# Nanobody variants against an MpsC domain

The surface this nanobody covers combines a β-strand rich in charged residues, the face of a neighbouring helix and the loop that follows that helix. It belongs to a Clostridiaceae protein containing the MpsC domain of the Na+-translocating membrane potential-generating system. All structures and binding outcomes here are computed, and none is measured.

Target sequence: MLSKERSKILKIVDEVYKYFIEHTHTCHITSTIDFNEAETNIKFKVRLKDKKEMQDVIEHLDKLFSVQRYREVEELYWNLTGDCYTSDETNLVGMMVDDFKIEAEDEVLRLYLVRRR

Starting nanobody: QVQLQESGGGLVQAGGSLRLSCTTSGFGKGLGILSWFRQAPGEEREFVGAIDHLDGTTDYADSVEGRFTISRDNAKNTFYLQMNSLKTEDTAVYYCARSRYYRPGRRGPEAYYVWGQGTQVTVSS

The two are predicted to dock like this:
Amino acid sequence: MLSKERSKILKIVDEVYKYFIEHTHTCHITSTIDFNEAETNIKFKVRLKDKKEMQDVIEHLDKLFSVQRYREVEELYWNLTGDCYTSDETNLVGMMVDDFKIEAEDEVLRLYLVRRR
Amino acid sequence: QVQLQESGGGLVQAGGSLRLSCTTSGFGKGLGILSWFRQAPGEEREFVGAIDHLDGTTDYADSVEGRFTISRDNAKNTFYLQMNSLKTEDTAVYYCARSRYYRPGRRGPEAYYVWGQGTQVTVSS
Repeated sequence: MLSKERSKILKIVDEVYKYFIEHTHTCHITSTIDFNEAETNIKFKVRLKDKKEMQDVIEHLDKLFSVQRYREVEELYWNLTGDCYTSDETNLVGMMVDDFKIEAEDEVLRLYLVRRR
Repeated sequence: QVQLQESGGGLVQAGGSLRLSCTTSGFGKGLGILSWFRQAPGEEREFVGAIDHLDGTTDYADSVEGRFTISRDNAKNTFYLQMNSLKTEDTAVYYCARSRYYRPGRRGPEAYYVWGQGTQVTVSS
């Protein structure tokens, strides 16, 4: 069975996939998850339509993830979202990660997320 | 918005060493690519080196490779430029800069949108 930590990681992945599906025209999304003792690294690769969509997505992702992680608030967030979750709380996914990076080259956007134990 | 503040500049003899600091405001998340540039009087800003905040990968201009080292201390929201074997041609105002996202192969100042105010480094012969 999934540990609490792995369930939280899957929730993060789910929210990011939902974001790309709902807010972009992409036909190609891939991700990888590297589970390590000290941290988990999650990478997404998304092909976007054009430079305007790329710029809009970069700005939106920056806002989504530029929120501070507070472990106490994360526990409240998990209790609210793990059992019963609404789309209005999608913006809280950033509170579950410690750092992020956005990389853009040509039509490809990569999002890197770091969650530390 | 994240703000950058340089410190550690000063006067140093050729062959000496100096360490510059760049402190970022905020909580140190999503900093992207952090770089050092320098500008001598009458010159354009010159790339010195950069660090990818997330994975620590560094890139250096040929003129400083082997002599300068960029490092970071995420707990203090600070990254550093360690300058060794200083030469008189290293005399300049040193700036730290931030790019929100990484674009490979781009070293020009146009890729950076947040800049510190600069710190003077003077290398005497």

Numbering runs sequentially along each chain, without an antibody scheme. In the binder's CDR1 loop, Lys29 hydrogen-bonds to the backbone of target Phe65, Val67, Gly94 and Val97. In CDR2, Leu54 rests on the target's sheet, while Asp52 and Asp55 pair with target Lys101. In CDR3, Arg100 pairs with target Asp62, and Tyr101 and Tyr102 lie along the strand. This design is the first incumbent, the running best on which each step builds.

## 1. Positions 29, 102 and 103

In our computational screen, leucine in place of Lys29, asparagine in place of Tyr102 and phenylalanine in place of Arg103 are predicted to weaken binding sharply. No reliable binding geometry emerges. Leucine cannot supply lysine's hydrogen bonds to the target backbone, a plausible cost, though the other swaps may contribute.

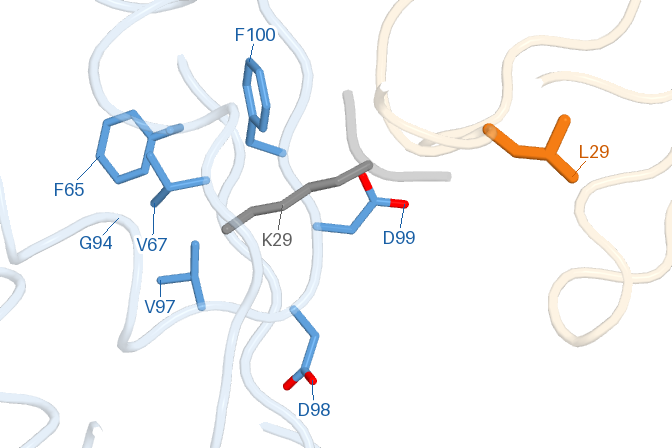
Leucine (orange) in place of Lys29 (gray), overlaid on the earlier pose, with target residues including Phe65, Val67, Gly94 and Val97 (blue). In every panel, a dashed line is a polar contact in that particular model; some don't hold up in repeat predictions, and the text doesn't count them.

## 2. Positions 30, 102 and 104

With methionine in place of Gly30, leucine in place of Tyr102 and valine in place of Pro104, the predicted direction of binding is steeply downward. The variant cannot be placed with confidence. In the incumbent, Gly30's backbone bonds to target Asp99 and Pro104 touches target Glu105, so crowding at the former or lost rigidity at the latter could be responsible.

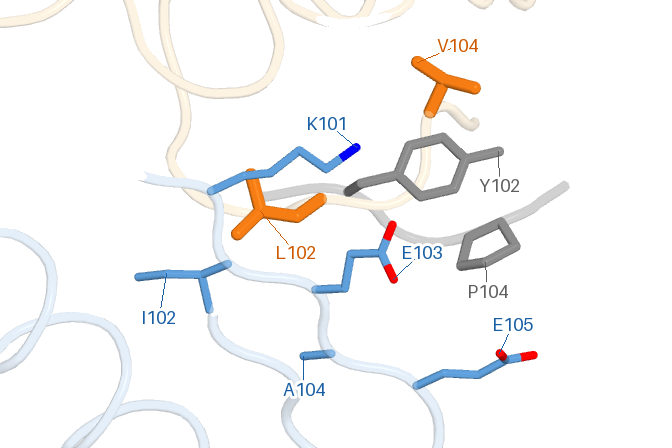
Leucine in place of Tyr102 and valine in place of Pro104, beside target Lys101 through Glu105.

## 3. Positions 30 and 102

Introducing arginine in place of both Gly30 and Tyr102 is expected to lower binding greatly. The old residues meet target Asp99 and Glu103, respectively, yet adding positive charge yields no convincing complex. Fit may matter more than charge where backbones approach the target so closely.

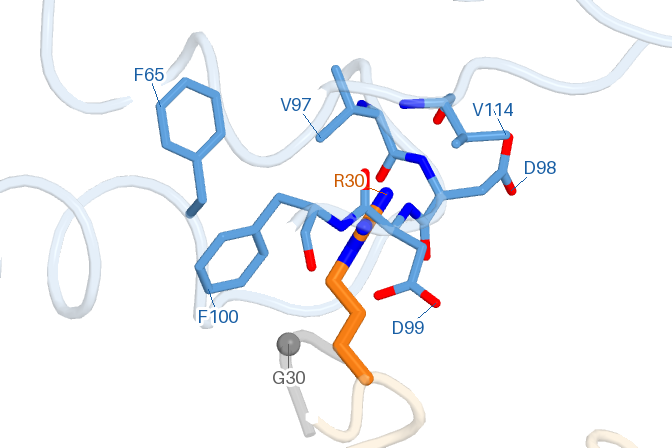
Arginine in place of Gly30, overlaid on the earlier pose near target Asp98, Asp99 and Phe100.

## 4. Positions 54 and 102

Phenylalanine in place of Leu54 and threonine in place of Tyr102: a better predicted binder, and the new incumbent. The ring keeps leucine's contacts with target Asp99, Lys101, Tyr112 and Val114 and extends to target Phe100 and Leu113. Binder Arg103 also reaches target Glu105.

Against that, Thr102 loses the backbone hydrogen bonds to target Ile102 and Ala104, and target Lys101 loses its packing with binder Asp52 and its salt bridge to binder Asp55. Broader coverage of the sheet may outweigh these losses, but neither swap is tested alone.

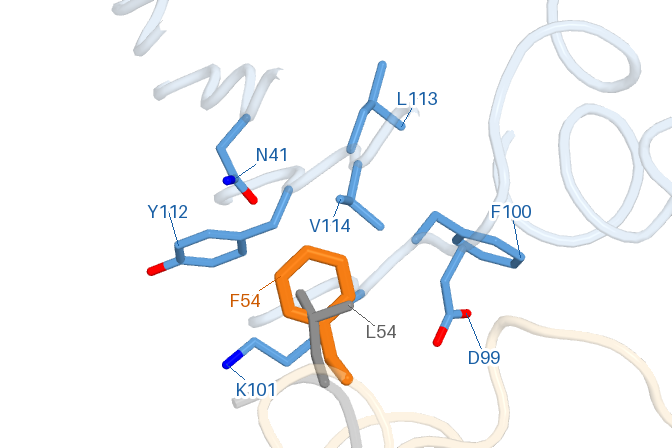
Phenylalanine in place of Leu54, with target Asp99 through Lys101 and Tyr112 through Val114.

## 5. Positions 28 and 52

Glutamine in place of Gly28 with leucine in place of Asp52 probably impairs binding, by a large computed margin. The binder's placement becomes uncertain. Gly28 has no lasting contact to lose, whereas Asp52 forms a salt bridge with target Lys101, making the missing charge the likelier cause.

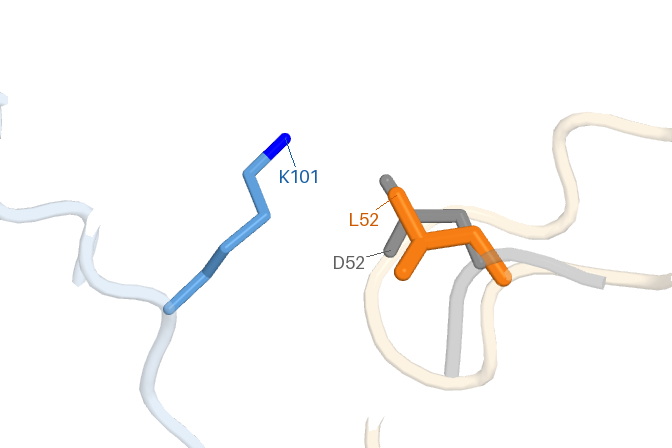
Leucine in place of Asp52, beside target Lys101.

## 6. Positions 28, 102 and 113

Threonine in place of Gly28, tryptophan in place of Thr102 and aspartate in place of Tyr113 are predicted to strengthen binding, and all three carry forward. Trp102 restores the backbone bonds to target Ile102 and Ala104 and lies against target Glu103 and Glu105. Binder Asp55 regains its salt bridge, Pro104 replaces Arg103 against target Glu105, and His53 loses a hydrogen bond to target Asp99.

An aromatic side chain may steady the backbone pairing, as the original tyrosine also supports it. Thr28 and Asp113 make no persistent contact but could help indirectly.

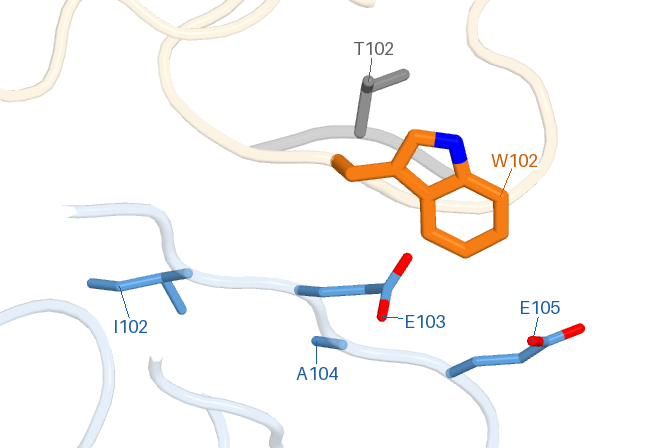
Tryptophan in place of Thr102, alongside target Ile102 through Glu105.

## 7. Positions 27 and 54

For tyrosine in place of Phe27 and lysine in place of Phe54, modelled binding heads sharply downward. No dependable pose results. Lysine would put a positive charge beside target Lys101, and tyrosine adds a hydroxyl to a ring lying against target Ser66, Val67 and Gln68. Either could interfere.

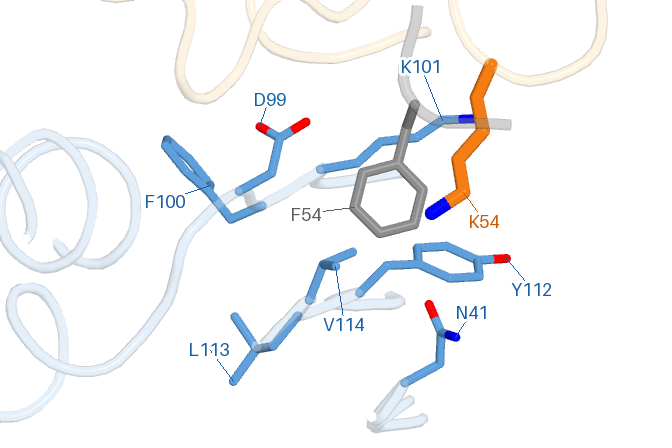
Lysine in place of Phe54, near target Lys101, Tyr112 and Val114.

## 8. Positions 30 and 31

Introducing lysine in place of Gly30 and isoleucine in place of Leu31 is expected to lower binding severely. The complex is left unresolved. Since Leu31 only grazes target Asp99, suspicion falls on replacing the glycine, whose backbone bonds to that residue.

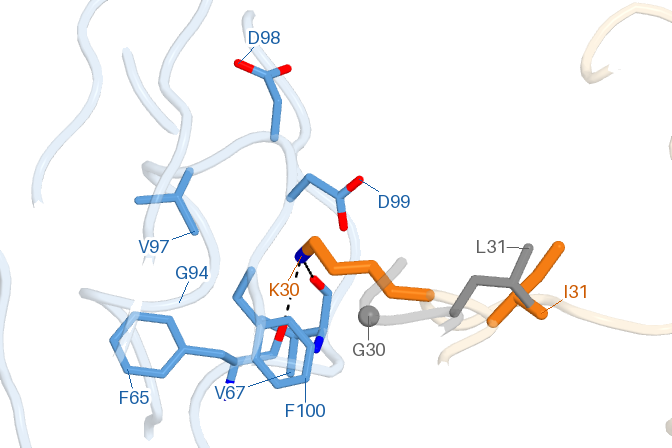
Lysine in place of Gly30 and isoleucine in place of Leu31, near target Val97 through Phe100.

## 9. Positions 29 and 54

Glutamate in place of Lys29 and isoleucine in place of Phe54: a far worse predicted binder. There is no trustworthy pose to inspect. The target's backbone carbonyls suit lysine's ammonium group and should disfavour a carboxylate, while branched isoleucine may also fit the sheet less well.

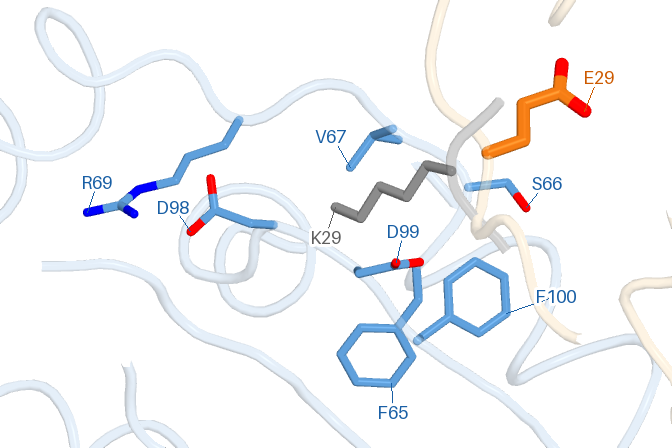
Glutamate in place of Lys29, with target Phe65, Val67, Asp98 and Asp99.

## 10. Positions 30 and 104

Lysine in place of Gly30 with leucine in place of Pro104 probably impairs binding, and the predicted drop is large. The variant finds no clear docking position. Lysine at 30 is shared with step 8, which strengthens the case against it, though losing the proline beside target Glu105 may also matter.

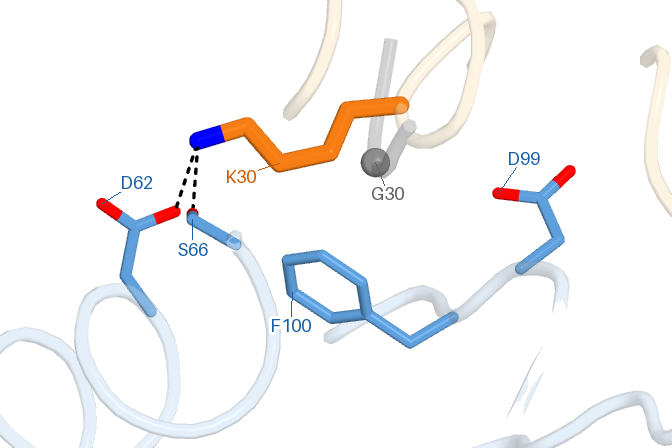
Lysine in place of Gly30, with target Asp62, Ser66, Asp99 and Phe100.

## 11. Positions 52 and 54

In the screen, glutamate in place of both Asp52 and Phe54 is predicted to weaken binding greatly. No firm arrangement emerges. The first swap keeps the charge facing target Lys101 but lengthens its reach. The second looks more disruptive, putting an acid by target Val114 and the like-charged Asp99.

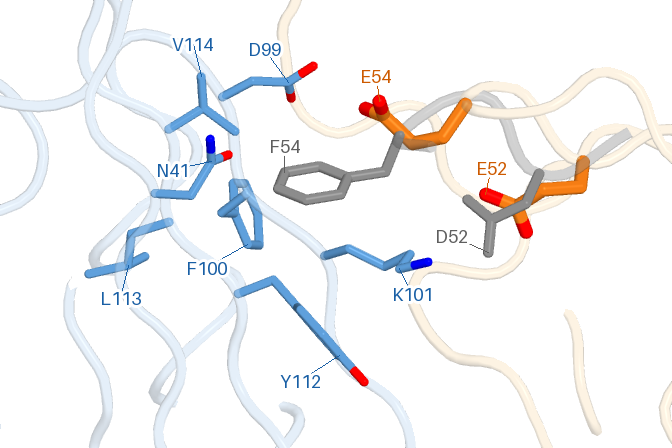
Glutamate in place of Asp52 and Phe54, near target Asp99, Lys101, Tyr112 and Val114.

## 12. Positions 27 and 54

With valine in place of Phe27 and leucine in place of Phe54, predicted binding stays about level, and the incumbent remains. Val27 lets go of target Ser66 through Gln68. Leu54 gives up target Phe100 and Leu113 but holds the rest of its patch. Unless the swaps offset each other, neither ring is essential, which cautions against crediting step 4 to phenylalanine alone.

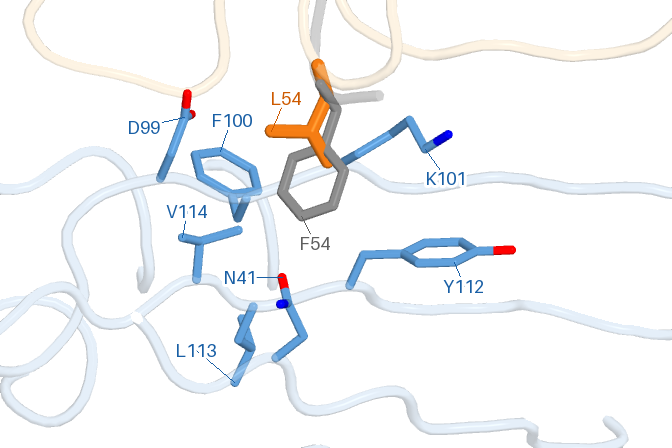
Leucine in place of Phe54, with target Asp99, Lys101, Tyr112 and Val114.

## 13. Positions 106 and 108

Introducing tyrosine in place of Arg106 and serine in place of Gly108 is expected to raise binding greatly, and this variant becomes the incumbent. Neither CDR3 position holds a target contact before or after. Elsewhere, binder Tyr101 gains a hydrogen bond to target Gln55, Phe27 leaves target Val67 and Gln68, and Lys29 loses its packing against target Val97. The swaps may favour a useful loop shape, but the contacts do not explain so large a gain.

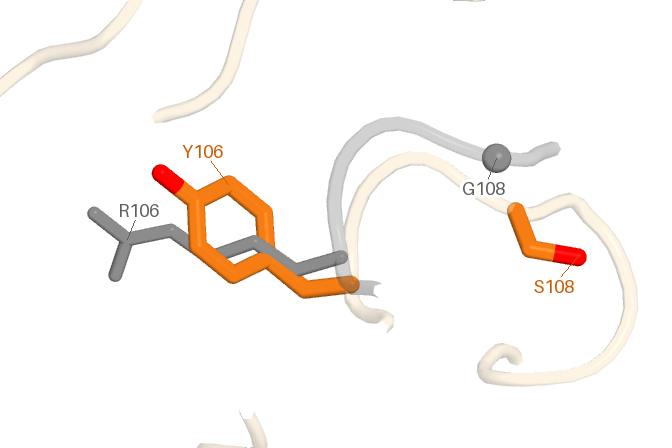
Tyrosine in place of Arg106 and serine in place of Gly108, with no target residue near enough to draw.

## 14. Positions 54 and 100

Glutamate in place of Phe54 and serine in place of Arg100: a much worse binder, as modelled. Glu54 retains only target Lys101 from the patch the ring covers. Ser100 merely brushes the surface and cannot keep the salt bridge to target Asp62. Binder Arg98 picks up that pairing, apparently without making up for the combined losses.

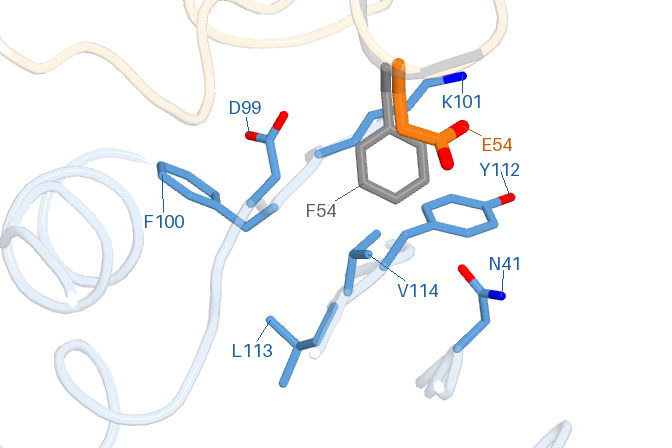
Glutamate in place of Phe54, with target Asp99, Lys101, Tyr112 and Val114.

## 15. Positions 30 and 98

Phenylalanine in place of Gly30 with tyrosine in place of Arg98 probably impairs binding, with a steep computed fall. The binding mode is undetermined. Arg98 only skims target Asp62, so a bulky ring beside target Asp99 is the readier explanation, although Tyr98 could reshape the base of CDR3.

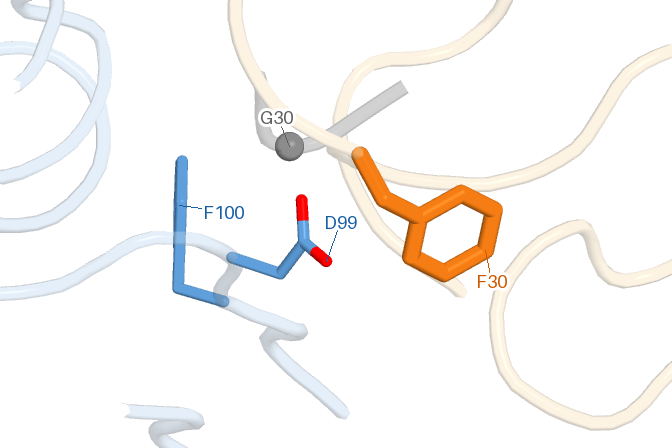
Phenylalanine in place of Gly30, beside target Asp99 and Phe100.

## 16. Positions 29, 101 and 103

Aspartate in place of Lys29, histidine in place of Tyr101 and methionine in place of Arg103 are predicted to weaken binding severely. No credible pose remains. Aspartate has neither the reach nor the donors for lysine's bonds to the target backbone. Histidine may also fail to match tyrosine's hydrogen bond to target Gln55 and its fit against target Ile58, Ile102 and Ala104.

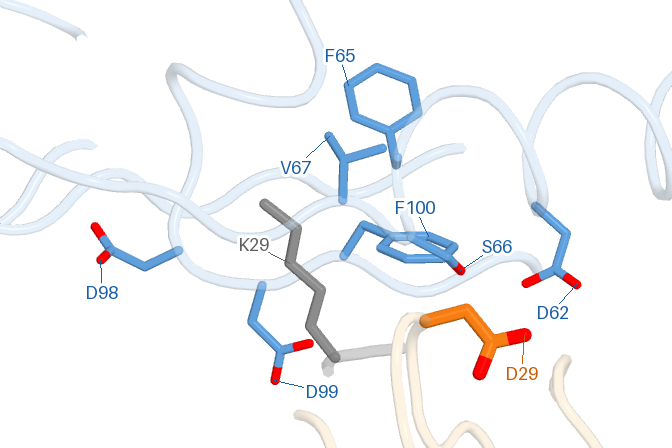
Aspartate in place of Lys29, overlaid on the earlier pose near target Phe65, Val67 and Asp99.

## 17. Positions 28 and 32

For serine in place of Thr28 and asparagine in place of Gly32, the predicted direction of binding is downward. Ser28 keeps threonine's hydrogen bond to the backbone of target Ser66 and adds contact with target Gln68. Asn32 bonds to the backbone of target Ile102, and binder Arg98 pairs with target Asp62. These gains do not explain the decline; strain from replacing glycine is one possibility.

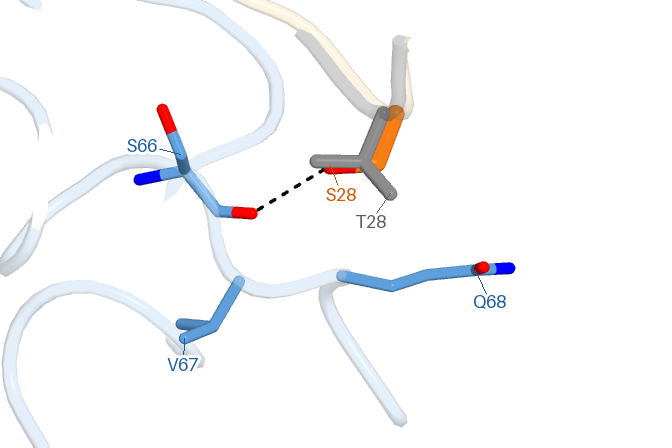
Serine in place of Thr28, beside target Ser66, Val67 and Gln68.

## 18. Positions 29, 30 and 54

Introducing arginine in place of Lys29, alanine in place of Gly30 and tyrosine in place of Phe54 is expected to lower binding sharply. Arg29 keeps the bonds to the target backbone but trades packing on target Phe65 through Val67, Asp99 and Phe100 for target Asp98. Ala30 touches target Phe100 and loses the hydrogen bond to target Asp99. Tyr54 preserves phenylalanine's contacts, which suggests that the cost lies in CDR1.

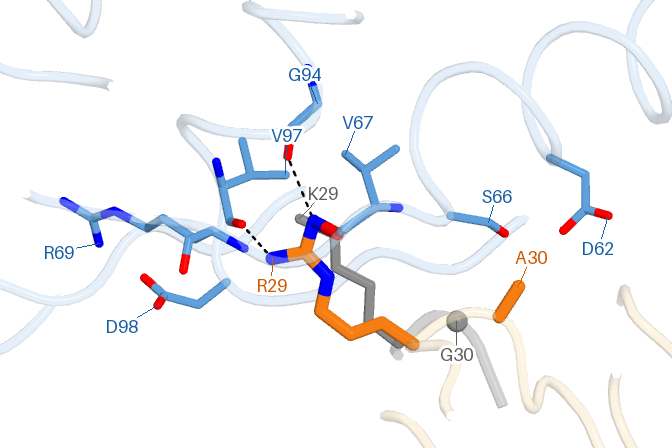
Arginine in place of Lys29 and alanine in place of Gly30, with target Val67, Gly94, Val97 and Asp98.

## The resulting design

The variant from step 13 ranks highest, with predicted binding far above the start. It differs from the starting binder by Thr28, Phe54, Trp102, Tyr106, Ser108 and Asp113.

Final sequence: QVQLQESGGGLVQAGGSLRLSCTTSGFTKGLGILSWFRQAPGEEREFVGAIDHFDGTTDYADSVEGRFTISRDNAKNTFYLQMNSLKTEDTAVYYCARSRYWRPGYRSPEAYDVWGQGTQVTVSS

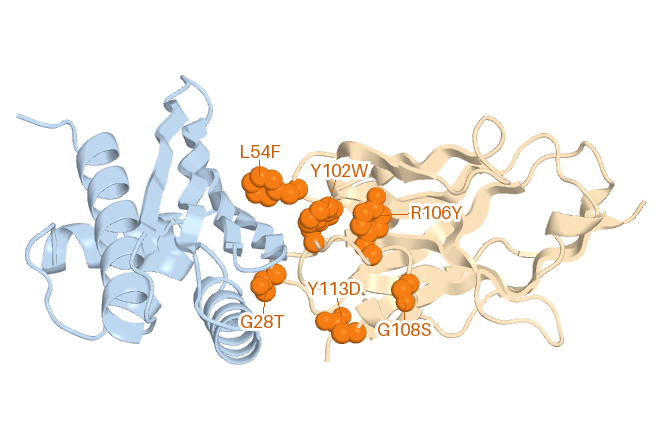
The final complex, with the target pale blue, the binder pale orange and side chains that differ from the start as orange spheres.

## What this target wants

In CDR1, the predictions favour Lys29, which bonds to the backbone of target Val67, Gly94 and Val97, followed by Gly30, which approaches target Asp99 closely. In CDR2, they favour Asp52 opposite target Lys101, and hydrophobic phenylalanine or leucine at 54 over target Tyr112 and Val114.

In CDR3, they favour Arg100 against target Asp62, Tyr101 between helix and strand, and Pro104 beside target Glu105. An aromatic residue at 102 accompanies backbone pairing with target Ile102 and Ala104. Binder Tyr106 and Ser108 are favoured as a pair despite lying outside the contact surface.

The predictions argue against charge at binder position 54 and against replacing Lys29 or Gly30, even conservatively. Every variant with such a swap ranks far lower, though each carries other swaps too, so these preferences remain inferences.